A tryptophan on one of the helices of FpoC, an archaeal protein, was the landmark of the site studied here. To one side of it lay loops carrying leucine and phenylalanine, and to the other a set of strands with a pair of arginines at their edge. The binder was a helical miniprotein of 86 residues. All structures and all effects on binding described here came from computational prediction, and none was measured.

Target sequence: MAEISEKPTVEEISTLLRNKFSDKLKVTGTATRRVFVKVEKDAIHPVCEYIHNILSFEHATSIMGNDMKDHMEVIYHLSNYYSGVIIELTTDLPLDDLHVRSVSDIWGGGNWHERETHELFGIVFDGHPKLERLLTPDSYEFYPFRKSYKLRGQE

Starting binder: MEELEELYKELEEFYKEVKNDDDDDDFFKKFDKYLELKKKYRDLMYKYLKELKESGGNKGIKKELLEYLIKFYMLFKAIWKNIFRN

Modelled complex:
Amino acid sequence: MAEISEKPTVEEISTLLRNKFSDKLKVTGTATRRVFVKVEKDAIHPVCEYIHNILSFEHATSIMGNDMKDHMEVIYHLSNYYSGVIIELTTDLPLDDLHVRSVSDIWGGGNWHERETHELFGIVFDGHPKLERLLTPDSYEFYPFRKSYKLRGQE
Amino acid sequence: MEELEELYKELEEFYKEVKNDDDDDDFFKKFDKYLELKKKYRDLMYKYLKELKESGGNKGIKKELLEYLIKFYMLFKAIWKNIFRN
């Protein structure tokens, strides 16, 4: 049984994540209050469950997309107020499979972030209870932040 | 949507303040304020989305809200990248 410090350090969190998810996750870097982690898309939900339930990260402060041209990134910012540590999870989605399991069942605040990112990038968060377009028509294949979209007014 | 415009200006002023402050001792105050502004933004967007639904999907309101969604998304992302990611 692994005991977790009352205020786990960046190094302790990194070690715990590597040990628990070795083949699905790489700690790509650290900073004073940051852990940077790359996670396979299929492991996002179990990694997020561990971070929430075991490491006590009670806030998903943002969920964002990033169009990398040859793939999409989804970026999660997870925070623990008590320790002051922020974990930045990143996962890559191939352009022909823009799906990742929703974490809105873990953090209620993720509900808005996932809807916003869906609206702007077209990333599908599987299992999200109300993943529908907020502002653009449902029949419209327009996603403002995709690089494949040509904007006539854009210079 | 005067409230969204005022909040956007508040967020811009926050960014200016924290960009010029090298003192790491204020990290938690800066981060708490960042989260507070994100919560205010989310609450306002939900308010205006409800009003949009009640208006029957007014095209002018929809366009304006989309422009704010884009503006806020870009600014929050820039603040994260330049202030908090490092």
């Amino acid at each position: 049984m692994a005991e977790i410090s009352e205020k786990p350090t960046v190094e302790e969190i990194s070690t715990l994540l590597r040990n628990k998810f070795s083949d699905k996750l790489k700690v790509t870097g650290t900073a004073t209050r940051r852990v940077f982690v790359k996670v396979e898309k299929d492991a996002i939900h179990p990694v997020c469950e561990y971070i929430h339930n075991i490491l006590s990260f009670e806030h998903a402060t943002s969920i964002m997309g990033n169009d990398m041209k040859d793939h999409m990134e989804v970026i999660y910012h997870l925070s623990n107020y008590y320790s002051g540590v922020i974990i930045e999870l990143t996962t890559d989605l191939p352009l022909d499979d823009l799906h990742v399991r929703s974490v809105s069942d873990i953090w209620g605040g993720g509900n808005w972030h996932e809807r916003e990112t869906h609206e702007l990038f077209g990333i599908v968060f599987d299992g999200h209870p109300k993943l529908e377009r907020l502002l653009t028509p449902d029949s419209y294949e327009f996603y403002p932040f995709r690089k494949s979209y040509k904007l006539r007014g854009q210079e | 949507m005067e409230e969204l415009e005022e909040l956007y200006k508040e967020l811009e002023e926050f960014y200016k303040e924290v960009k010029n402050d090298d003192d790491d001792d204020d990290f938690f105050k800066k981060f708490d304020k960042y989260l507070e502004l994100k919560k205010k933004y989310r609450d306002l967007m939900y308010k205006y989305l409800k009003e949009l639904k009640e208006s029957g999907g007014n095209k002018g309101i929809k366009k304006e809200l989309l422009e704010y969604l884009i503006k806020f998304y870009m600014l929050f992302k820039a603040i994260w990248k330049n202030i908090f990611r490092n």

In the starting model, the binder's second helix ran from the target's R33 across the strands to that tryptophan, W112. The third helix covered the target's L135, L120 and F145 and returned to the strands. Each mutant was made from the best design so far, called the baseline, and compared with it.

## Mutant 1: F84E

Following F84E, predicted affinity for the target was maintained. Binder F84, in the C-terminal loop, had hydrogen-bonded to target R34 through its backbone, and glutamate kept that bond. The new carboxylate lay near the like charge of target E88, with no evident net cost. A contact made by the main chain can survive a drastic change of side chain, which probably accounted for the tolerance. The starting design remained the baseline.

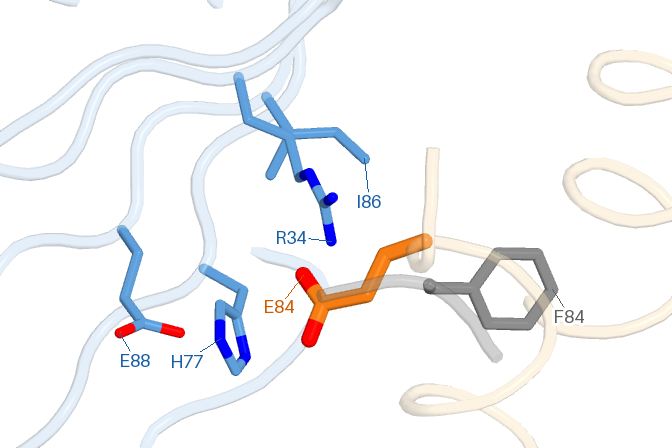
F84E near target R34, H77, I86 and E88, with the old side chain in gray, the new one in orange and the target's residues in blue. These views use one predicted model apiece and draw its polar contacts as dashes; the text goes by what most predictions agree on, which may be fewer bonds.

## Mutant 2: F27W/L52Y

With F27W/L52Y, binding was expected to increase relative to the baseline. Both positions were on the binder's second helix. F27 had rested against target R33 and R34, whereas the larger tryptophan lay against R33 and I86. L52 had only grazed target L135, and tyrosine made full contact with it, although binder L69 lost its own contact there. Larger rings plausibly covered more nonpolar surface at both ends of the site, but the gain could not be assigned to either edit. The pair was carried forward.

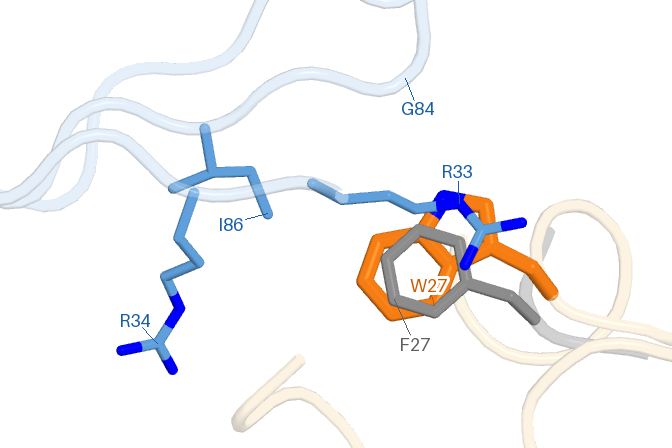
The F27W edit beside target R33, R34, G84 and I86.

## Mutant 3: K62Q

K62Q left the binder about as potent as the baseline in the prediction. Binder K62, on the third helix, had leaned against target L135. Glutamine preserved this contact and added a hydrogen bond to the L135 backbone. Such a bond may gain little when it merely replaces one to water. Lysine was retained.

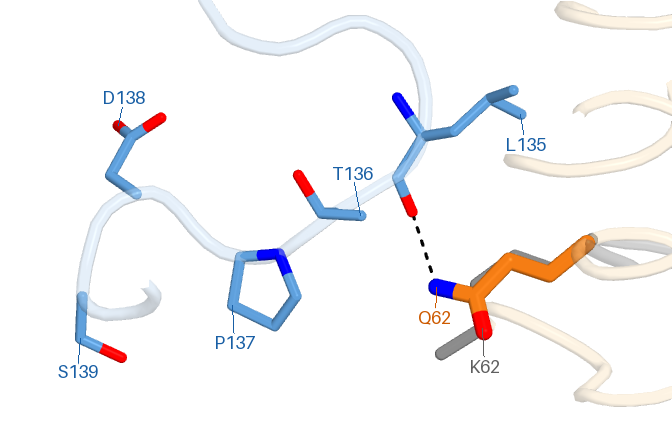
K62Q beside the target loop from L135 to S139.

## Mutant 4: Y73N

In a word, the forecast for Y73N was worse. From the third helix, binder Y73 had reached among target M64, E116, L120, F121 and F145 and hydrogen-bonded to the backbone of G65. Asparagine bonded to E116 and still touched L120 and F145, but lost M64, F121 and G65. Farther away, the salt bridge from binder D24 to target R33 also disappeared. A short amide apparently could not replace a ring that both filled a largely hydrophobic pocket and reached a polar partner. The edit was dropped.

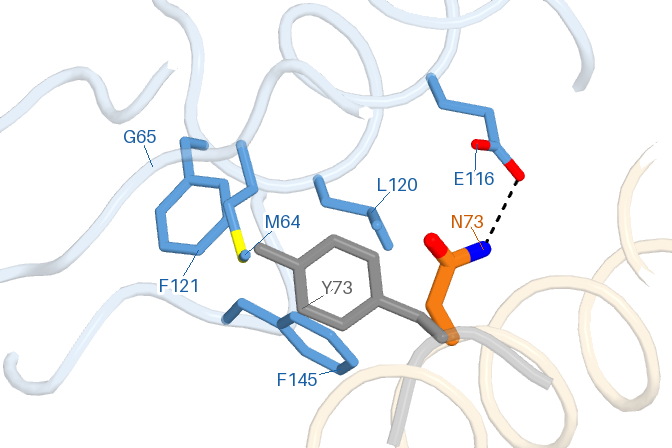
Y73N among target M64, G65, E116, L120, F121 and F145.

## Mutant 5: M74W

M74W was expected to lower affinity for the target. Binder M74, also on the third helix, had only brushed target F145. Tryptophan made fuller contact with that ring, while binder F31 lost touch with target I86. The rigid indole may have disturbed the seating of the binder, although the contacts gave no firm explanation. Methionine stayed.

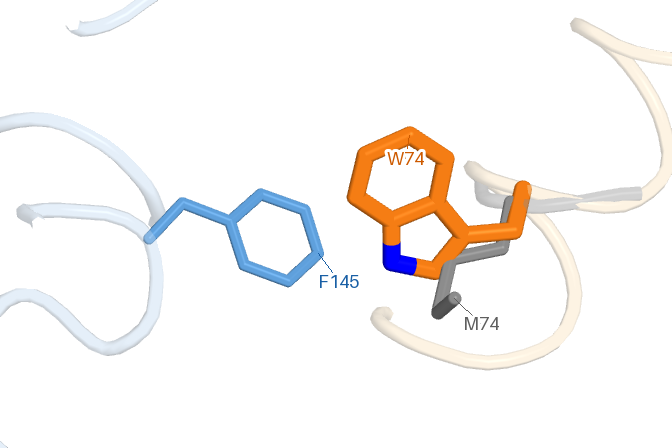
M74W next to target F145.

## Mutant 6: M45A/L49P

What M45A/L49P did to predicted binding was weaken it severely. Binder M45 and L49, a turn apart on the second helix, had both lain against target W112, and L49 also met L134. The mutant could not be placed reliably on the target, so its contacts were unknown. Alanine removes most of methionine's nonpolar surface, and proline interrupts a helix's backbone hydrogen bonding. Either or both could have been responsible, and neither was kept.

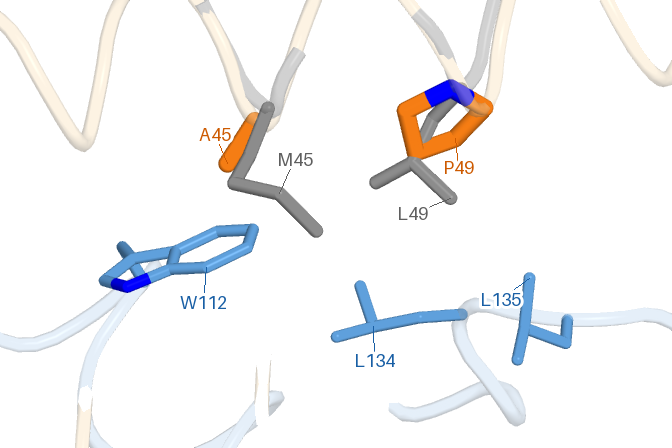
M45A/L49P laid onto the earlier design's pose, with target W112, L134 and L135.

## Mutant 7: L65I

Computed affinity held level following L65I. Leucine and isoleucine at this position on the binder's third helix both touched target L135. One turn along, binder L69 exchanged target E116 and E119 for L134. The contact with L135 seemed to accept either branching pattern in an aliphatic side chain of this size. The baseline was unchanged.

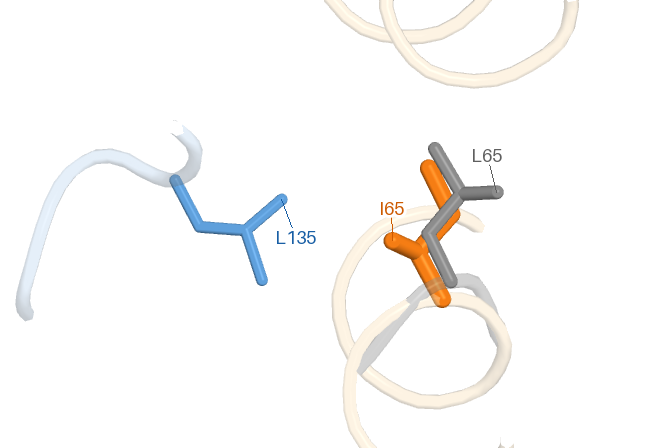
L65I against target L135.

## Mutant 8: I70M

Once I70M was introduced, binding was expected to rise above the baseline. Binder I70, on the third helix, had contacted target P144 and F145, and methionine met the same residues, so the gain was not explained by new partners. An unbranched, flexible chain may have fitted the two rings more closely, and methionine also suits a helix better than β-branched isoleucine does. I70M joined F27W/L52Y in the baseline.

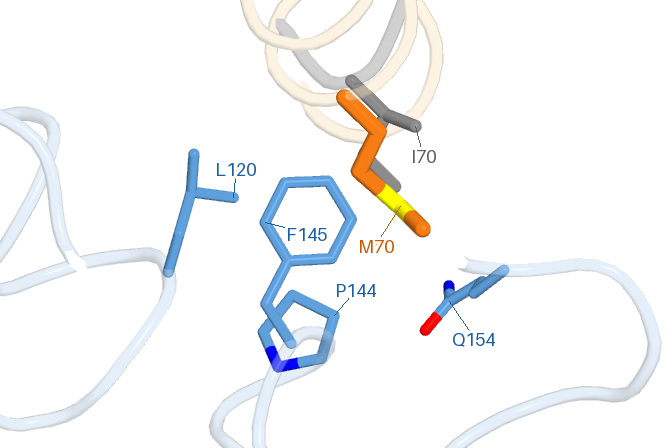
I70M near target L120, P144, F145 and Q154.

## Mutant 9: L49G/F84V

L49G/F84V rendered the binder far less potent in the prediction. Binder L49 had bridged target W112 and L134, whereas glycine scarcely reached L134 and lost W112. The hydrogen bonds from binder Y52 and K62 to the backbone of target T136 also vanished. In the C-terminal loop, valine contacted target R34 and I86, where F84 had only skimmed R34.

Since position 84 had already tolerated glutamate, the likelier cause was glycine, which removes a side chain and loosens a helix. The edits were not tested separately, however, and both were discarded.

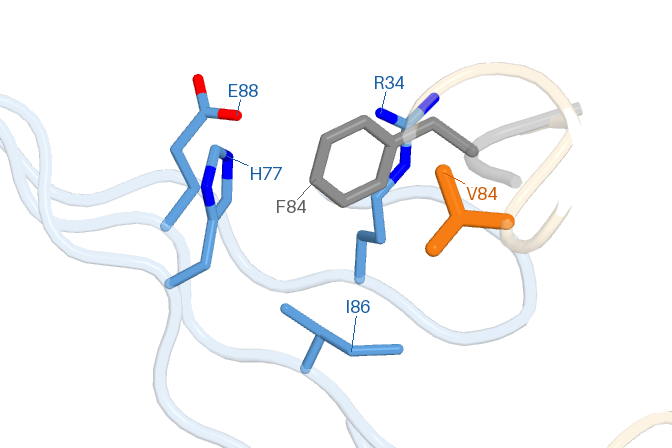
The F84V edit near target R34, H77, I86 and E88.

## Mutant 10: F84W

The predicted effect of F84W was, in a word, neutral. Where binder F84 had made only glancing contact with target R34, tryptophan spread over R34, F36, H77 and I86 and formed the backbone hydrogen bond to R34. Together with F84E, this suggested that the side chain mattered little, perhaps because a terminal loop loses mobility in making such contacts. Phenylalanine was retained.

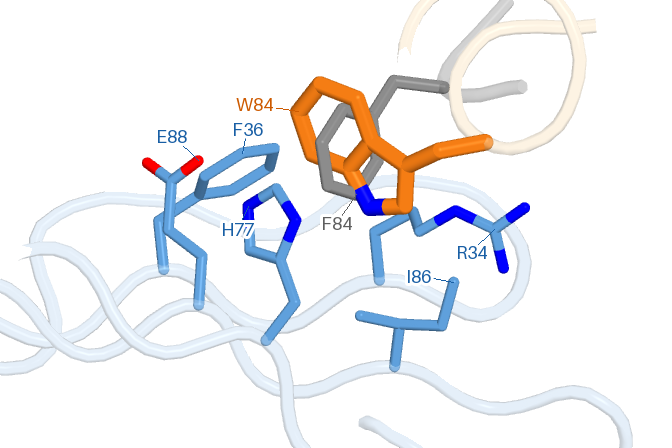
F84W among target R34, F36, H77, I86 and E88.

## Mutant 11: L49M

L49M was predicted to reduce affinity. Binder L49 had touched target W112 and L134, while methionine touched L134 and L135 and no longer met the tryptophan. Hydrophobicity alone was therefore insufficient, and leucine's branched shape seemed to suit the space beside W112. That reading also fitted the proline and glycine mutants, although each of those carried a second edit. Leucine stayed.

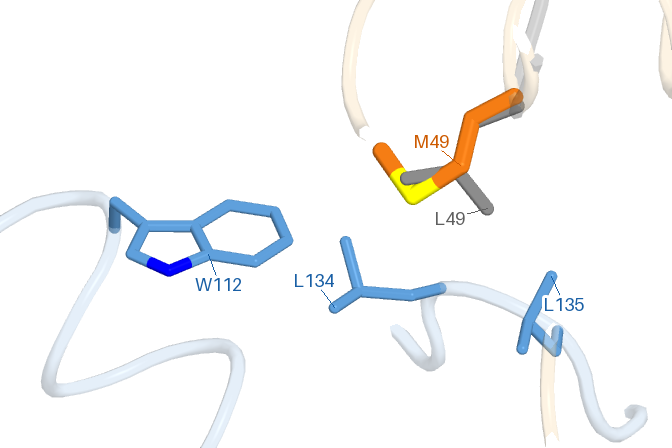
L49M beside target W112, L134 and L135.

## Mutant 12: K38H

The computed effect of K38H was to strengthen binding. On the second helix, binder K38 had been in marginal contact with target T61, S62 and H113, and histidine was similarly marginal at W112 and H113.

The clearer changes lay elsewhere. Binder L49 gained target L135, Y73 hydrogen-bonded to target T117, and K77 bonded to the backbone of target G65. Meanwhile, binder L69 lost target W112, and W80 lost its hydrogen bond to target H77. Replacing a long cation with a compact, mostly neutral ring may have let the helices settle differently, but the histidine's own contacts did not explain the gain. K38H was added to the baseline.

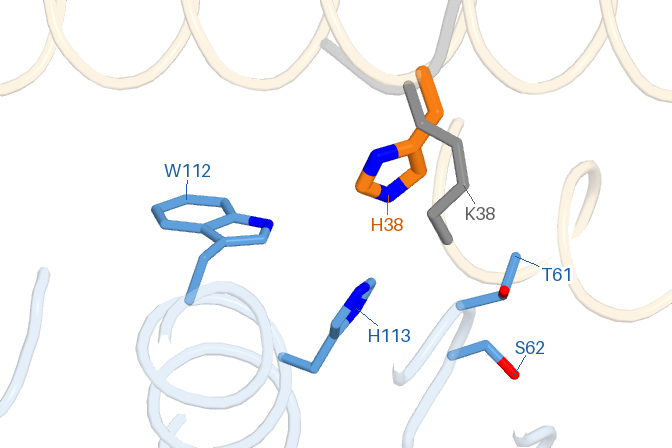
K38H near target T61, S62, W112 and H113.

## Mutant 13: R42E

Following R42E, modelled affinity was essentially unchanged. Binder R42, on the second helix, had lain against target W112, and glutamate did the same. Tolerance of a charge reversal suggested that the contact depended on the methylene groups common to both side chains, with little owed to attraction between a cation and the ring. Arginine was kept.

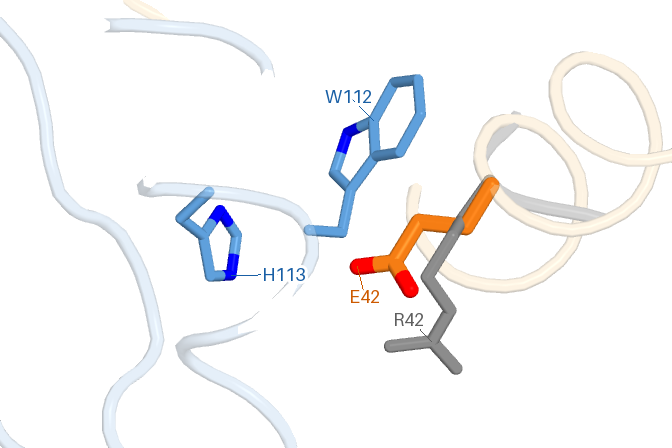
R42E beside target W112 and H113.

## Mutant 14: W80V

With W80V, binding was expected to fall below the baseline. Binder W80, late in the third helix, had covered target T61, S62, H77 and I86 on the strands. Valine reached only H77. In addition, binder W27 lost target R33 and F31 lost target I86. New contacts elsewhere, including a hydrogen bond from binder Y34 to the backbone of target T61, did not compensate. This broad surface appeared to need a broad side chain, and the edit was dropped.

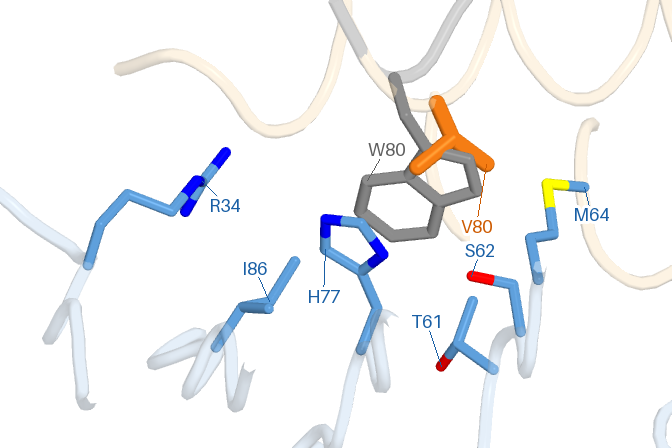
W80V over target R34, T61, S62, M64, H77 and I86.

## Mutant 15: D24P

D24P made the binder less potent in the model. Binder D24, in the loop before the second helix, had formed a salt bridge with target R33, whereas proline made no persistent contact. The backbone hydrogen bond between binder N86 and R33 was lost too, and a new salt bridge from binder R85 to target E88 did not make up the difference. The missing charge was a plausible cause, though proline may also have reshaped the loop. Aspartate stayed.

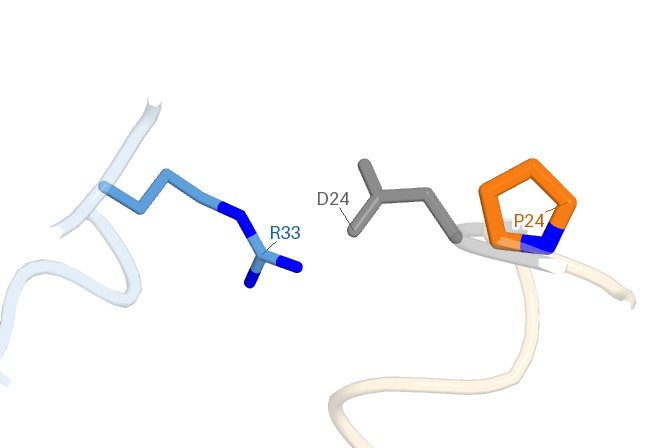
D24P near target R33.

## Mutant 16: F28R/F84W

Put in a word, the prediction for F28R/F84W was worse. Binder F28, early in the second helix, had rested on target Y81 and G84. Arginine kept Y81 and hydrogen-bonded to the backbones of target Y81 and Y82, but left G84. Tryptophan at binder position 84 preserved the backbone bond to target R34 and lay against R34 and I86. Binder W27 and F31 both lost target I86, and N86 lost its bond to target R33.

Because F84W alone had been neutral on an earlier baseline, suspicion fell on F28R, or on the combination. The new hydrogen bonds seemed a poor exchange for a flat ring over the target's glycine. Neither edit was kept.

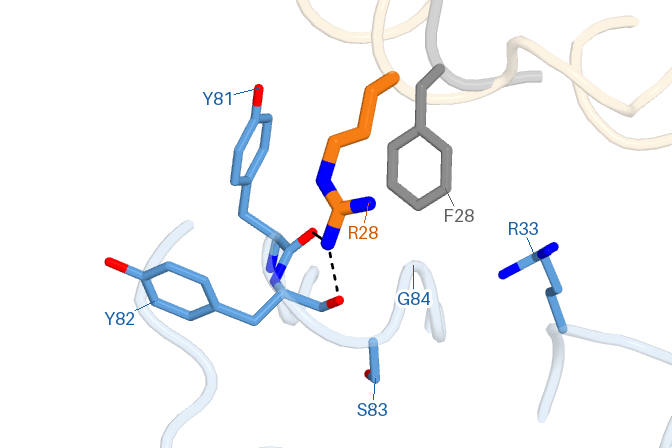
The F28R edit near target R33, Y81, Y82, S83 and G84.

## What the target asked of a binder

The best design was mutant 12, which carried F27W/K38H/L52Y/I70M. Its predicted binding was far better than that of the starting design, and its interface was modelled with confidence.

Final binder: MEELEELYKELEEFYKEVKNDDDDDDWFKKFDKYLELHKKYRDLMYKYLKEYKESGGNKGIKKELLEYLMKFYMLFKAIWKNIFRN

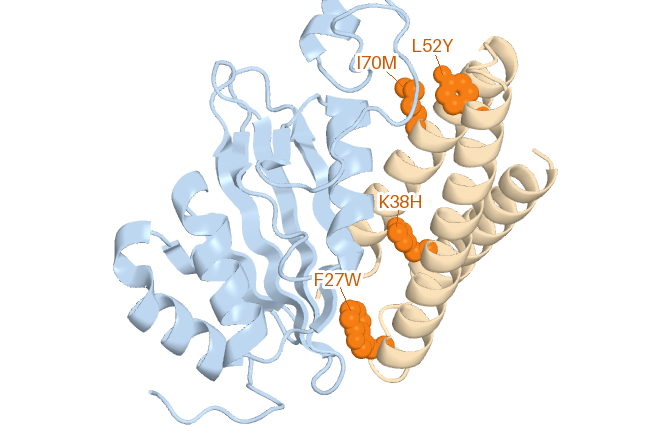
The final complex, with the target in pale blue, the binder in pale orange and the side chains that differ from the start as orange spheres.

The predictions favored nonpolar side chains of the appropriate shape across the site. Around target W112 and L134, they favored leucine at binder position 49 in an unbroken helix, with Y41, M45 and Y46 also against the tryptophan. The pocket formed by target M64, L120, F121 and F145 was best served by binder Y73, with methionine at 70 against target P144 and F145. On the strands, they favored a broad ring at binder position 80 and, less certainly, at 28. Tryptophan at 27 and tyrosine at 52 were favored as a pair, as were individually an aspartate at 24 facing target R33 and, for less clear reasons, histidine at 38.

Binder positions 42, 62, 65 and 84 accepted the single edits tried without predicted gain. The predictions argued against shrinking Y73 or W80, enlarging M74 to tryptophan, replacing L49, or putting proline at 24. Added hydrogen bonds and extra contacts did not reliably improve predicted binding, least of all when they came at the expense of a well-seated aromatic ring.